Side-chain changes in an antibody Fv against a putative BlaI family regulator

The target is a putative BlaI family transcriptional regulator from Actinomycetes: MASGGFGELESVVMDTVWSAAEPVSVRQVREVIAAERQIAYTTVMTTMDNLHRKGWLDRERQGKAYLYWPTLTREQYSAGQMRAALDAGGRAEDVLARFIETMTPAQSQRLREALRQRPRGIDHPDPHS

The starting Fv, numbered sequentially along its heavy (H:) and light (L:) chains, is: VH: QVQLQESGPGLVKPSETLSLTCTVSGFSLKYLKIHWVRQAPGKGLEWLGVINNNGDTTYNTPFTSRLTISVDTSKNQFSLKLSSVTAADTAVYYCARYLDEDGGHWGQGTLVTVSS VL: EIVLTQSPDFQSVTPKEKVTITCRASQSVLDFLHWYQQKPDQSPKLLIKHASESLSGIPSRFSGSGSGTDFTLTINSLEAEDAATYYCQQTLQTPVTFGQGTKLEIK

This is the structural model for those sequences.
Amino acid sequence: MASGGFGELESVVMDTVWSAAEPVSVRQVREVIAAERQIAYTTVMTTMDNLHRKGWLDRERQGKAYLYWPTLTREQYSAGQMRAALDAGGRAEDVLARFIETMTPAQSQRLREALRQRPRGIDHPDPHS
Amino acid sequence: QVQLQESGPGLVKPSETLSLTCTVSGFSLKYLKIHWVRQAPGKGLEWLGVINNNGDTTYNTPFTSRLTISVDTSKNQFSLKLSSVTAADTAVYYCARYLDEDGGHWGQGTLVTVSS
Amino acid sequence: EIVLTQSPDFQSVTPKEKVTITCRASQSVLDFLHWYQQKPDQSPKLLIKHASESLSGIPSRFSGSGSGTDFTLTINSLEAEDAATYYCQQTLQTPVTFGQGTKLEIK
């Protein structure tokens, strides 16, 4: 398991929410998890409340229950994890060189094309939104 | 109270881009996912993809290279573009919001015919 | 991708009779299975959500049951207005998938 930012149960919850076609309730997440292990409703509820408090889930009350959805896509989260690993590793240029060595030729070509399309002078995200 | 309505041209030439708009009213800004589904004449329902109010999309695999779904929240409008169409893309196209407390909401659908 | 297979593809039925339509999933969808009715030239209309949850505005003669891989839509005492095509749908995971449909006609 490669989740550096989530505990085991949090990771299962986030995976469930990212995979779902619609926003989900605590009950629905619990049912997905319960297919693989015994788990109490309140344990799932507390975990989802914590993920909401940490900003990983947003929610809205609908009837008697909250419905939850992720604030970032799985890809956005994964890119953030890659960024954190880059910042924590030694020299960034050397870490990137090692990472690029793991790429297939097709991936490397797609990365080169993406870099050519990136405007110069926009090396930091604009904080306007 | 949520209402969805599809609009766009009914006829598109082969190889061109099909463009549709879904206008939505009565939705909450904190939560909104809009799905696109199509139905070829006499055939079943085929899910195309989904977009949330932040513009994040998931596309059905056969369409990942041709399909673009987008949103303009200032106009309450969701758009679908399907490039390089063929006769196989002739269908009624629906936008839908699934599964809320009162059930799901589907637009009326708009027929798009791909023909010369 | 989760494949949903409905049975039968077509059924001709007499009013007042009980009708059952089945949906089998290629893998467990738990209770993330929903039933729709579609009449000619209309959009699909949700009948049952989460396998068995009833909805306001839907006649009580419609009910759903099942979990996991095997699901049933039941119409108790069929009415003439129930002539339509019925679809099951799963939303456990993307891509969202539908059954191939079951067409009911009145005889």

All structures and binding outcomes here are computed predictions, not measurements.

1. L:Thr94 in CDR-L3 lies against target Ala21 and shares a backbone hydrogen bond with Ser19. What follows from changing L:threonine 94 to lysine?

Prediction: The variant ranks better and becomes the parent, the design on which further changes are made. Lysine keeps those contacts, rests against target Ala20 and hydrogen-bonds to the backbone of Trp18. Its longer side chain probably helps by reaching a carbonyl exposed where the target helix ends.

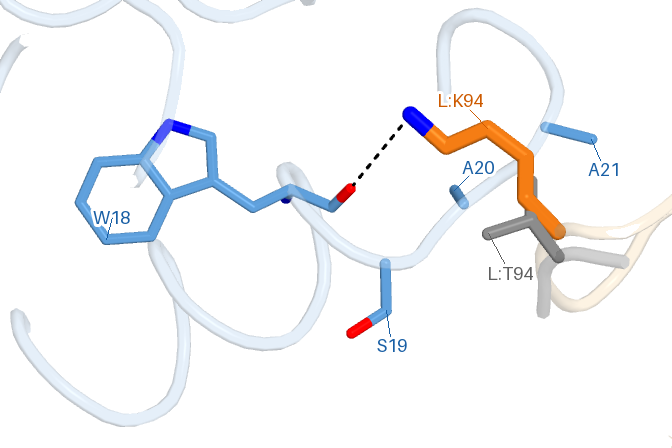
L:threonine 94 to lysine, with the old side chain gray, the new one orange, and target Trp18, Ser19, Ala20 and Ala21 blue. Dashes in these pictures mark polar contacts in a single prediction; the description keeps to bonds found in a majority of the models.

2. H:Tyr31 in CDR-H1 rests on target Pro23 and Trp69. How does changing H:tyrosine 31 to phenylalanine fare?

Prediction: This is a poorer predicted binder, so tyrosine stays. Phenylalanine touches the same residues, and the contacts do not explain why losing the hydroxyl costs anything in this parent.

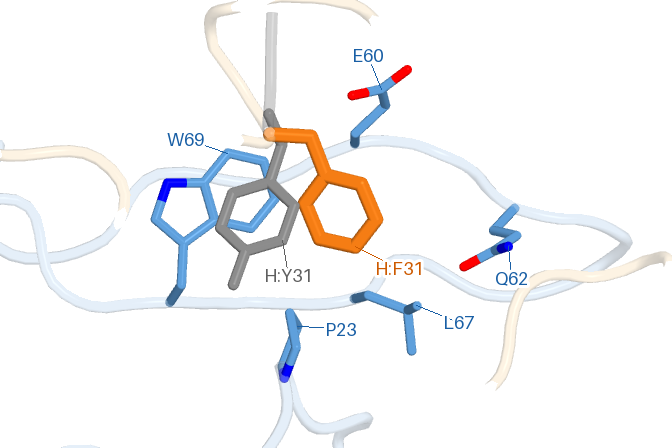
H:tyrosine 31 to phenylalanine, near target Pro23, Glu60 and Trp69.

3. L:Asp31 in CDR-L1 forms a salt bridge with target Arg27 but lies near the like charge of target Glu31. L:Leu92 in CDR-L3 only grazes target Ser19 through Ala21 and Val32. What comes of changing L:aspartate 31 to glutamate and L:leucine 92 to phenylalanine?

Prediction: The pair ranks worse and is dropped. Glutamate keeps both the attraction and the repulsion, and phenylalanine still makes only glancing contact, while H:Leu99 now meets target Glu22. The added bulk seems to buy little, though neither change can be blamed alone.

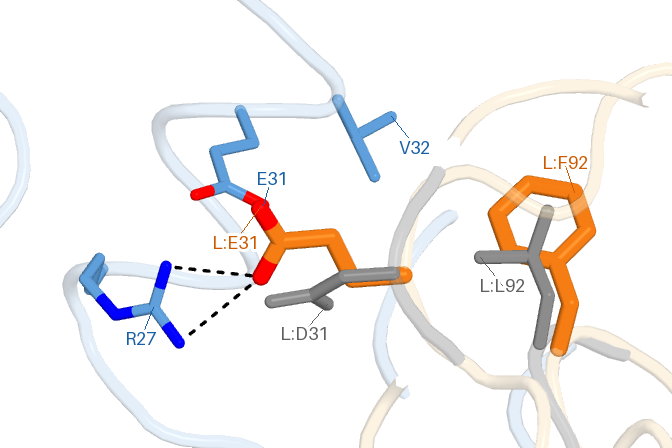
L:aspartate 31 to glutamate and L:leucine 92 to phenylalanine, with target Arg27, Glu31 and Val32.

4. H:Lys33 in CDR-H1 donates a hydrogen bond to the backbone of target Ala21. What is the effect of changing H:lysine 33 to leucine?

Prediction: The design is predicted to bind more tightly and becomes the parent. Leucine gives up the hydrogen bond and settles against target Glu22. A nonpolar side chain may suit the glutamate's carbon stem while avoiding the cost of stripping water from a lysine.

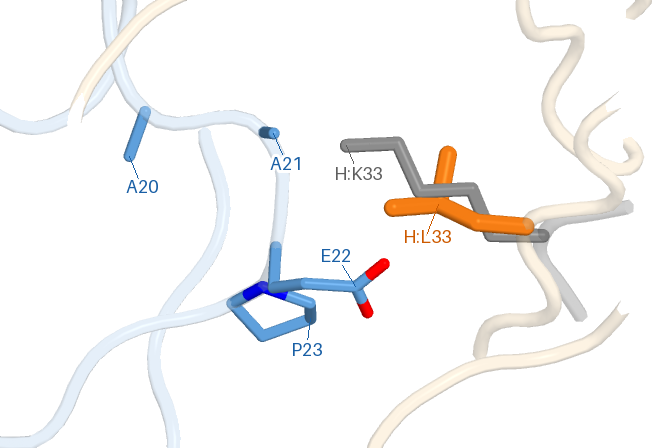
H:lysine 33 to leucine, beside target Ala20, Ala21, Glu22 and Pro23.

5. H:Lys30 in CDR-H1 forms a salt bridge with target Asp58, leans on Trp69 and hydrogen-bonds through its backbone to Glu60. L:Leu30 in CDR-L1 touches target Glu31 and Val32. What happens on changing H:lysine 30 to tyrosine and L:leucine 30 to valine?

Prediction: Together they give a better predicted binder, and both carry forward. Tyrosine lies against target Glu60 and Trp69, while valine keeps leucine's contacts. Elsewhere, L:Phe32 reaches target Val24, and target Glu22 trades its hydrogen bond with H:His35 for bonds with L:His50 and L:Thr91. Aromatic packing may make up for the lost salt bridge, but this round cannot divide the credit.

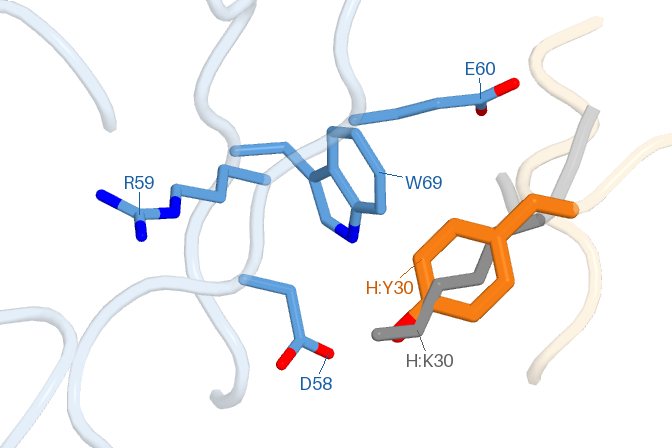
H:lysine 30 to tyrosine, with target Asp58, Arg59, Glu60 and Trp69.

6. H:Tyr98 in CDR-H3 has no lasting contact with the target. What does changing H:tyrosine 98 to phenylalanine do?

Prediction: The ranking is about the same, and the parent stands. Phenylalanine just brushes target Glu22, whose hydrogen bonding returns from L:His50 and L:Thr91 to H:His35. The exchange appears roughly even.

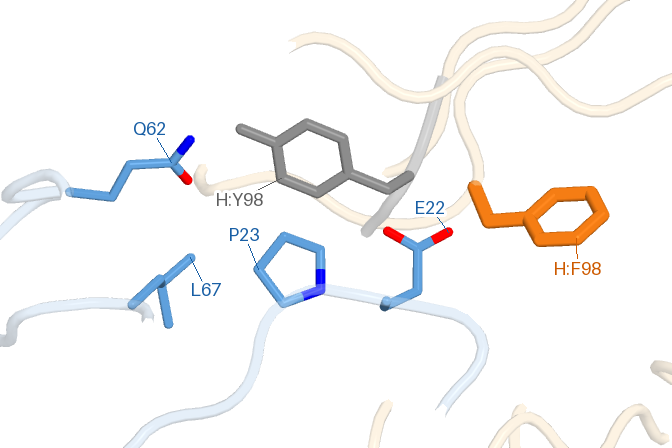
H:tyrosine 98 to phenylalanine, with target Glu22, Pro23, Gln62 and Leu67.

7. H:Tyr31 still contacts target Pro23 and Trp69. How does the design respond to changing H:tyrosine 31 to arginine?

Prediction: It is predicted to bind more weakly, and the change is set aside. Arginine touches target Trp69 but leaves Pro23. H:Tyr30 also loses target Trp69, and H:His35 loses its packing and hydrogen bond with target Ala21. The long, charged side chain may unsettle its neighbours.

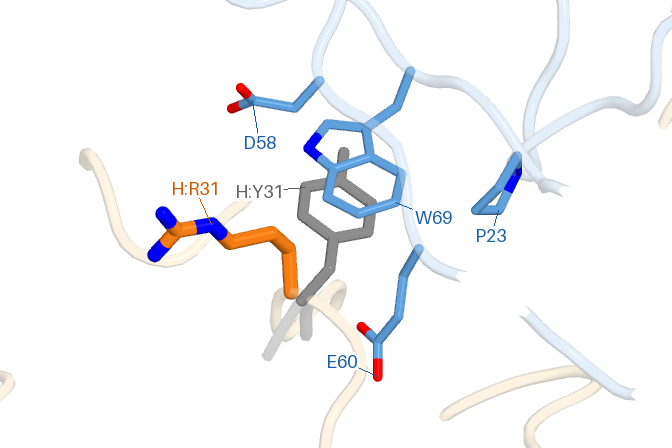
H:tyrosine 31 to arginine, with target Pro23, Asp58, Glu60 and Trp69.

8. H:Tyr30 sits against target Glu60 and Trp69. What results from changing H:tyrosine 30 to proline?

Prediction: Predicted binding is essentially unchanged, and the parent keeps tyrosine. Proline meets the same residues, which suggests that packing here does not require an aromatic ring.

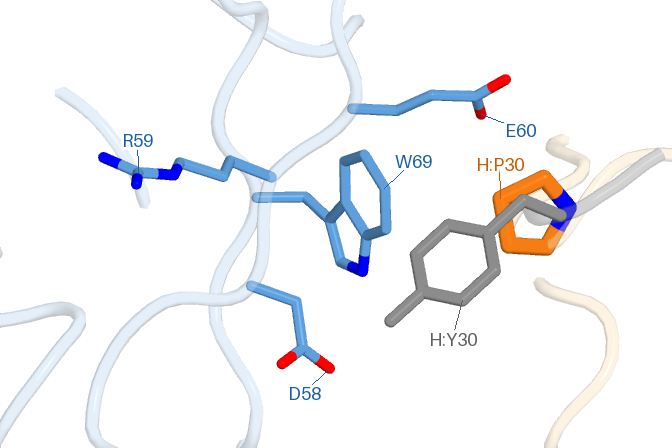
H:tyrosine 30 to proline, with target Asp58, Arg59, Glu60 and Trp69.

9. H:Tyr98 makes no persistent target contact, and L:Asp31 pairs with target Arg27. What follows from changing H:tyrosine 98 to phenylalanine together with L:aspartate 31 to serine?

Prediction: This combination ranks better and becomes the parent. Serine exchanges the salt bridge for a hydrogen bond to target Glu31. Phenylalanine grazes target Glu22, which switches partners as in round 6. The H:Glu101 backbone also bonds to target Gln62, and L:His50 presses against target Gln28. Since the phenylalanine change alone is neutral, serine is the likelier source of the gain, perhaps because it removes a negative charge beside target Glu31.

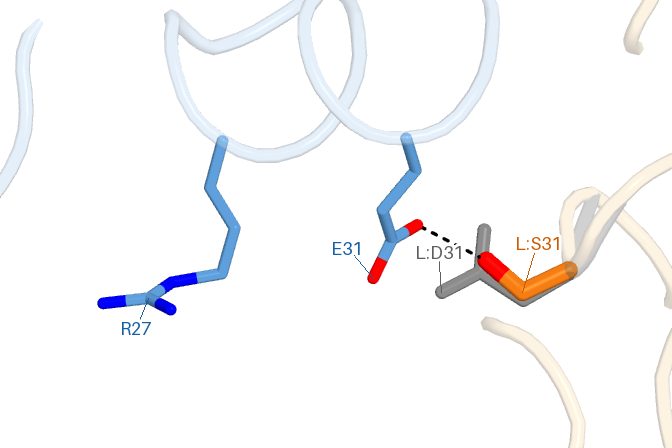
L:aspartate 31 to serine, beside target Arg27 and Glu31.

10. H:Leu99 in CDR-H3 lies against target Glu22, and L:Ser31 hydrogen-bonds to target Glu31. What is the effect of changing H:leucine 99 to aspartate and L:serine 31 to aspartate?

Prediction: The result is a poorer predicted binder, and neither change is kept. H:Asp99 touches target Pro23 instead of Glu22, while L:Asp31 regains the bridge to target Arg27 and the repulsion from Glu31. Target Glu22 shifts from H:His35 to light-chain partners, and H:Glu101 loses its hydrogen bonds to target Gln62 and Gly63. Placing acids near target glutamates is a plausible cause, though the effects are not separated.

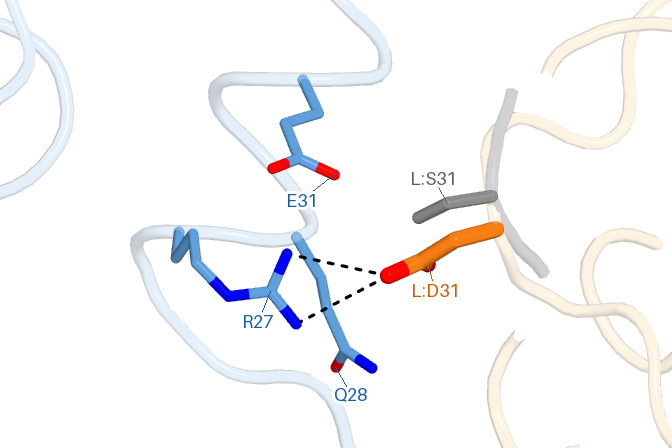
L:serine 31 to aspartate, with target Arg27, Gln28 and Glu31.

11. The ring of H:Tyr31 contacts target Pro23 and Trp69. What happens on changing H:tyrosine 31 to alanine?

Prediction: The variant ranks about level with the parent and is not adopted. Alanine keeps target Trp69 but loses Pro23, and H:Tyr30 parts from target Trp69. H:Leu33 now touches target Pro23, which may compensate for the missing ring.

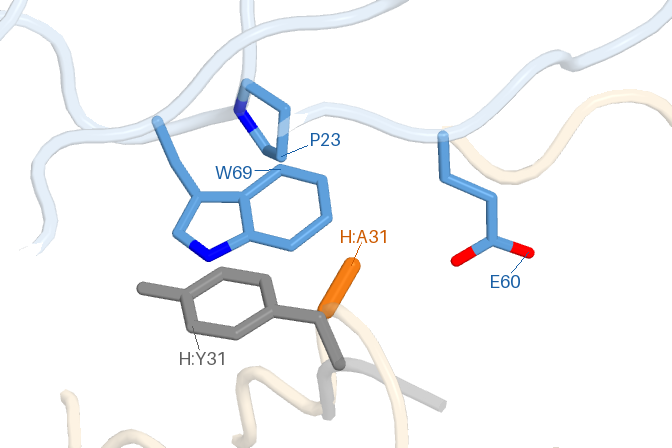
H:tyrosine 31 to alanine, with target Pro23, Glu60 and Trp69.

12. With H:Tyr31 still on target Pro23 and Trp69, how does changing H:tyrosine 31 to phenylalanine fare in the present parent?

Prediction: It is predicted to bind about as tightly, and tyrosine remains. The contacts are again preserved. The same change ranks worse in round 2, so any value of the hydroxyl seems to depend on the surrounding design.

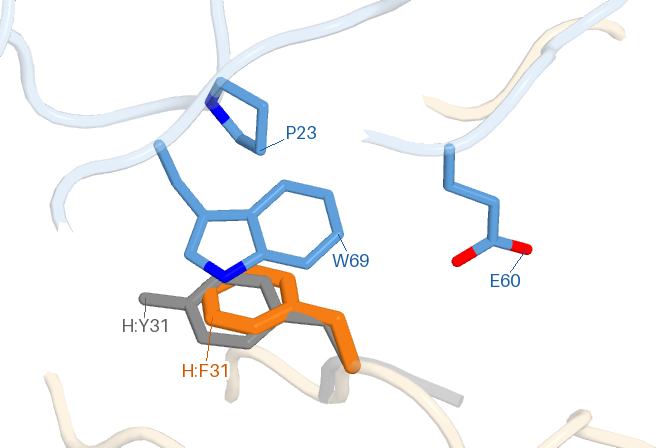
H:tyrosine 31 to phenylalanine, with target Pro23, Glu60 and Trp69.

13. In CDR-H3, H:Phe98 only skims target Glu22, and H:Asp100 only skims target Gln62. What comes of changing H:phenylalanine 98 to methionine and H:aspartate 100 to methionine?

Prediction: The ranking hardly moves, and the parent is retained. Both methionines stay at the margins, although H:His35 loses its hydrogen bond to the backbone of target Ala21. These side chains probably touch too little to matter much.

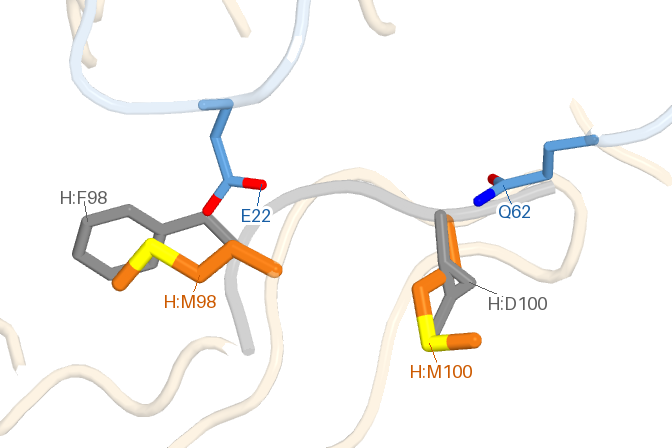
H:phenylalanine 98 to methionine and H:aspartate 100 to methionine, with target Glu22 and Gln62.

14. L:Phe32 in CDR-L1 nestles against target Val24, Gln28 and Val32, while L:Val96 in CDR-L3 scarcely reaches target Ala21. What results from changing L:phenylalanine 32 to glutamine and L:valine 96 to phenylalanine?

Prediction: The design ranks far worse, and both changes are dropped. Glutamine keeps only target Val32, and L:Phe96 presses on target Ala21. H:His35 loses its hydrogen bond to target Glu22, and H:Glu101 those to target Gln62 and Gly63. New contacts from L:Val30 to target Ala35 and from L:Leu92 to target Val32 do not compensate. Loss of the ring at L:32, crowding at L:96, or both may be responsible.

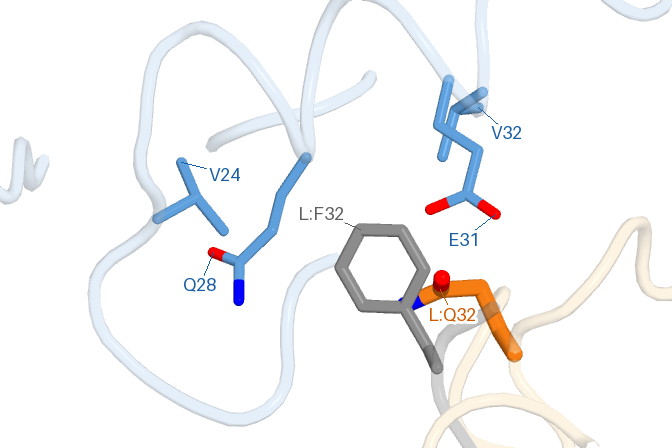
L:phenylalanine 32 to glutamine, with target Val24, Gln28, Glu31 and Val32.

The best design overall comes from round 9 and ranks far better than the start, with a confidently predicted interface. It carries H:Tyr30, H:Leu33, H:Phe98, L:Val30, L:Ser31 and L:Lys94: VH: QVQLQESGPGLVKPSETLSLTCTVSGFSLYYLLIHWVRQAPGKGLEWLGVINNNGDTTYNTPFTSRLTISVDTSKNQFSLKLSSVTAADTAVYYCARFLDEDGGHWGQGTLVTVSS VL: EIVLTQSPDFQSVTPKEKVTITCRASQSVVSFLHWYQQKPDQSPKLLIKHASESLSGIPSRFSGSGSGTDFTLTINSLEAEDAATYYCQQTLQKPVTFGQGTKLEIK

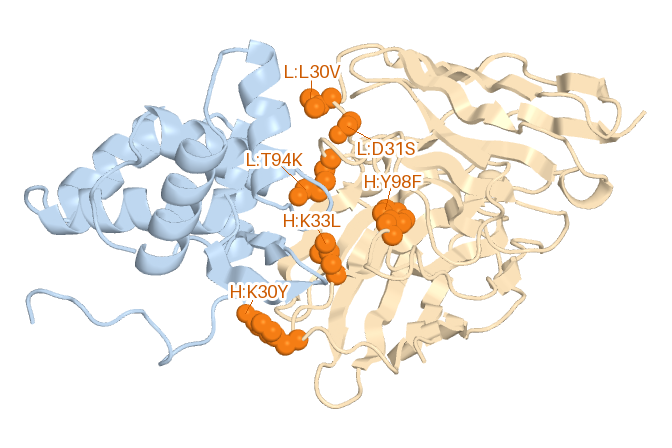
The final complex, with the target pale blue, the binder pale orange and side chains that differ from the start as orange spheres.

The predictions favor a binder that grips the target from Trp18 to Pro23, with a long hydrogen-bond donor at L:94 for the exposed backbone and a nonpolar side chain at H:33 against Glu22, supported by H:His35, H:Leu99 and L:Thr91. Along the target helix bearing Gln28, Glu31 and Val32, they favor a small, neutral, polar residue at L:31 and probably an aromatic ring at L:32, although both lessons come from paired changes.

On the target's strands, tyrosine or proline at H:30 supplies packing against Glu60 and Trp69, while H:Glu101 holds target Gln62 and the adjoining Gly63. H:31 accepts tyrosine, phenylalanine or alanine in the best design, and H:98 and H:100 appear tolerant. The predictions disfavor arginine at H:31, acids introduced together at H:99 and L:31 near the target's glutamates, and above all the loss of the L:32 ring combined with extra bulk at L:96.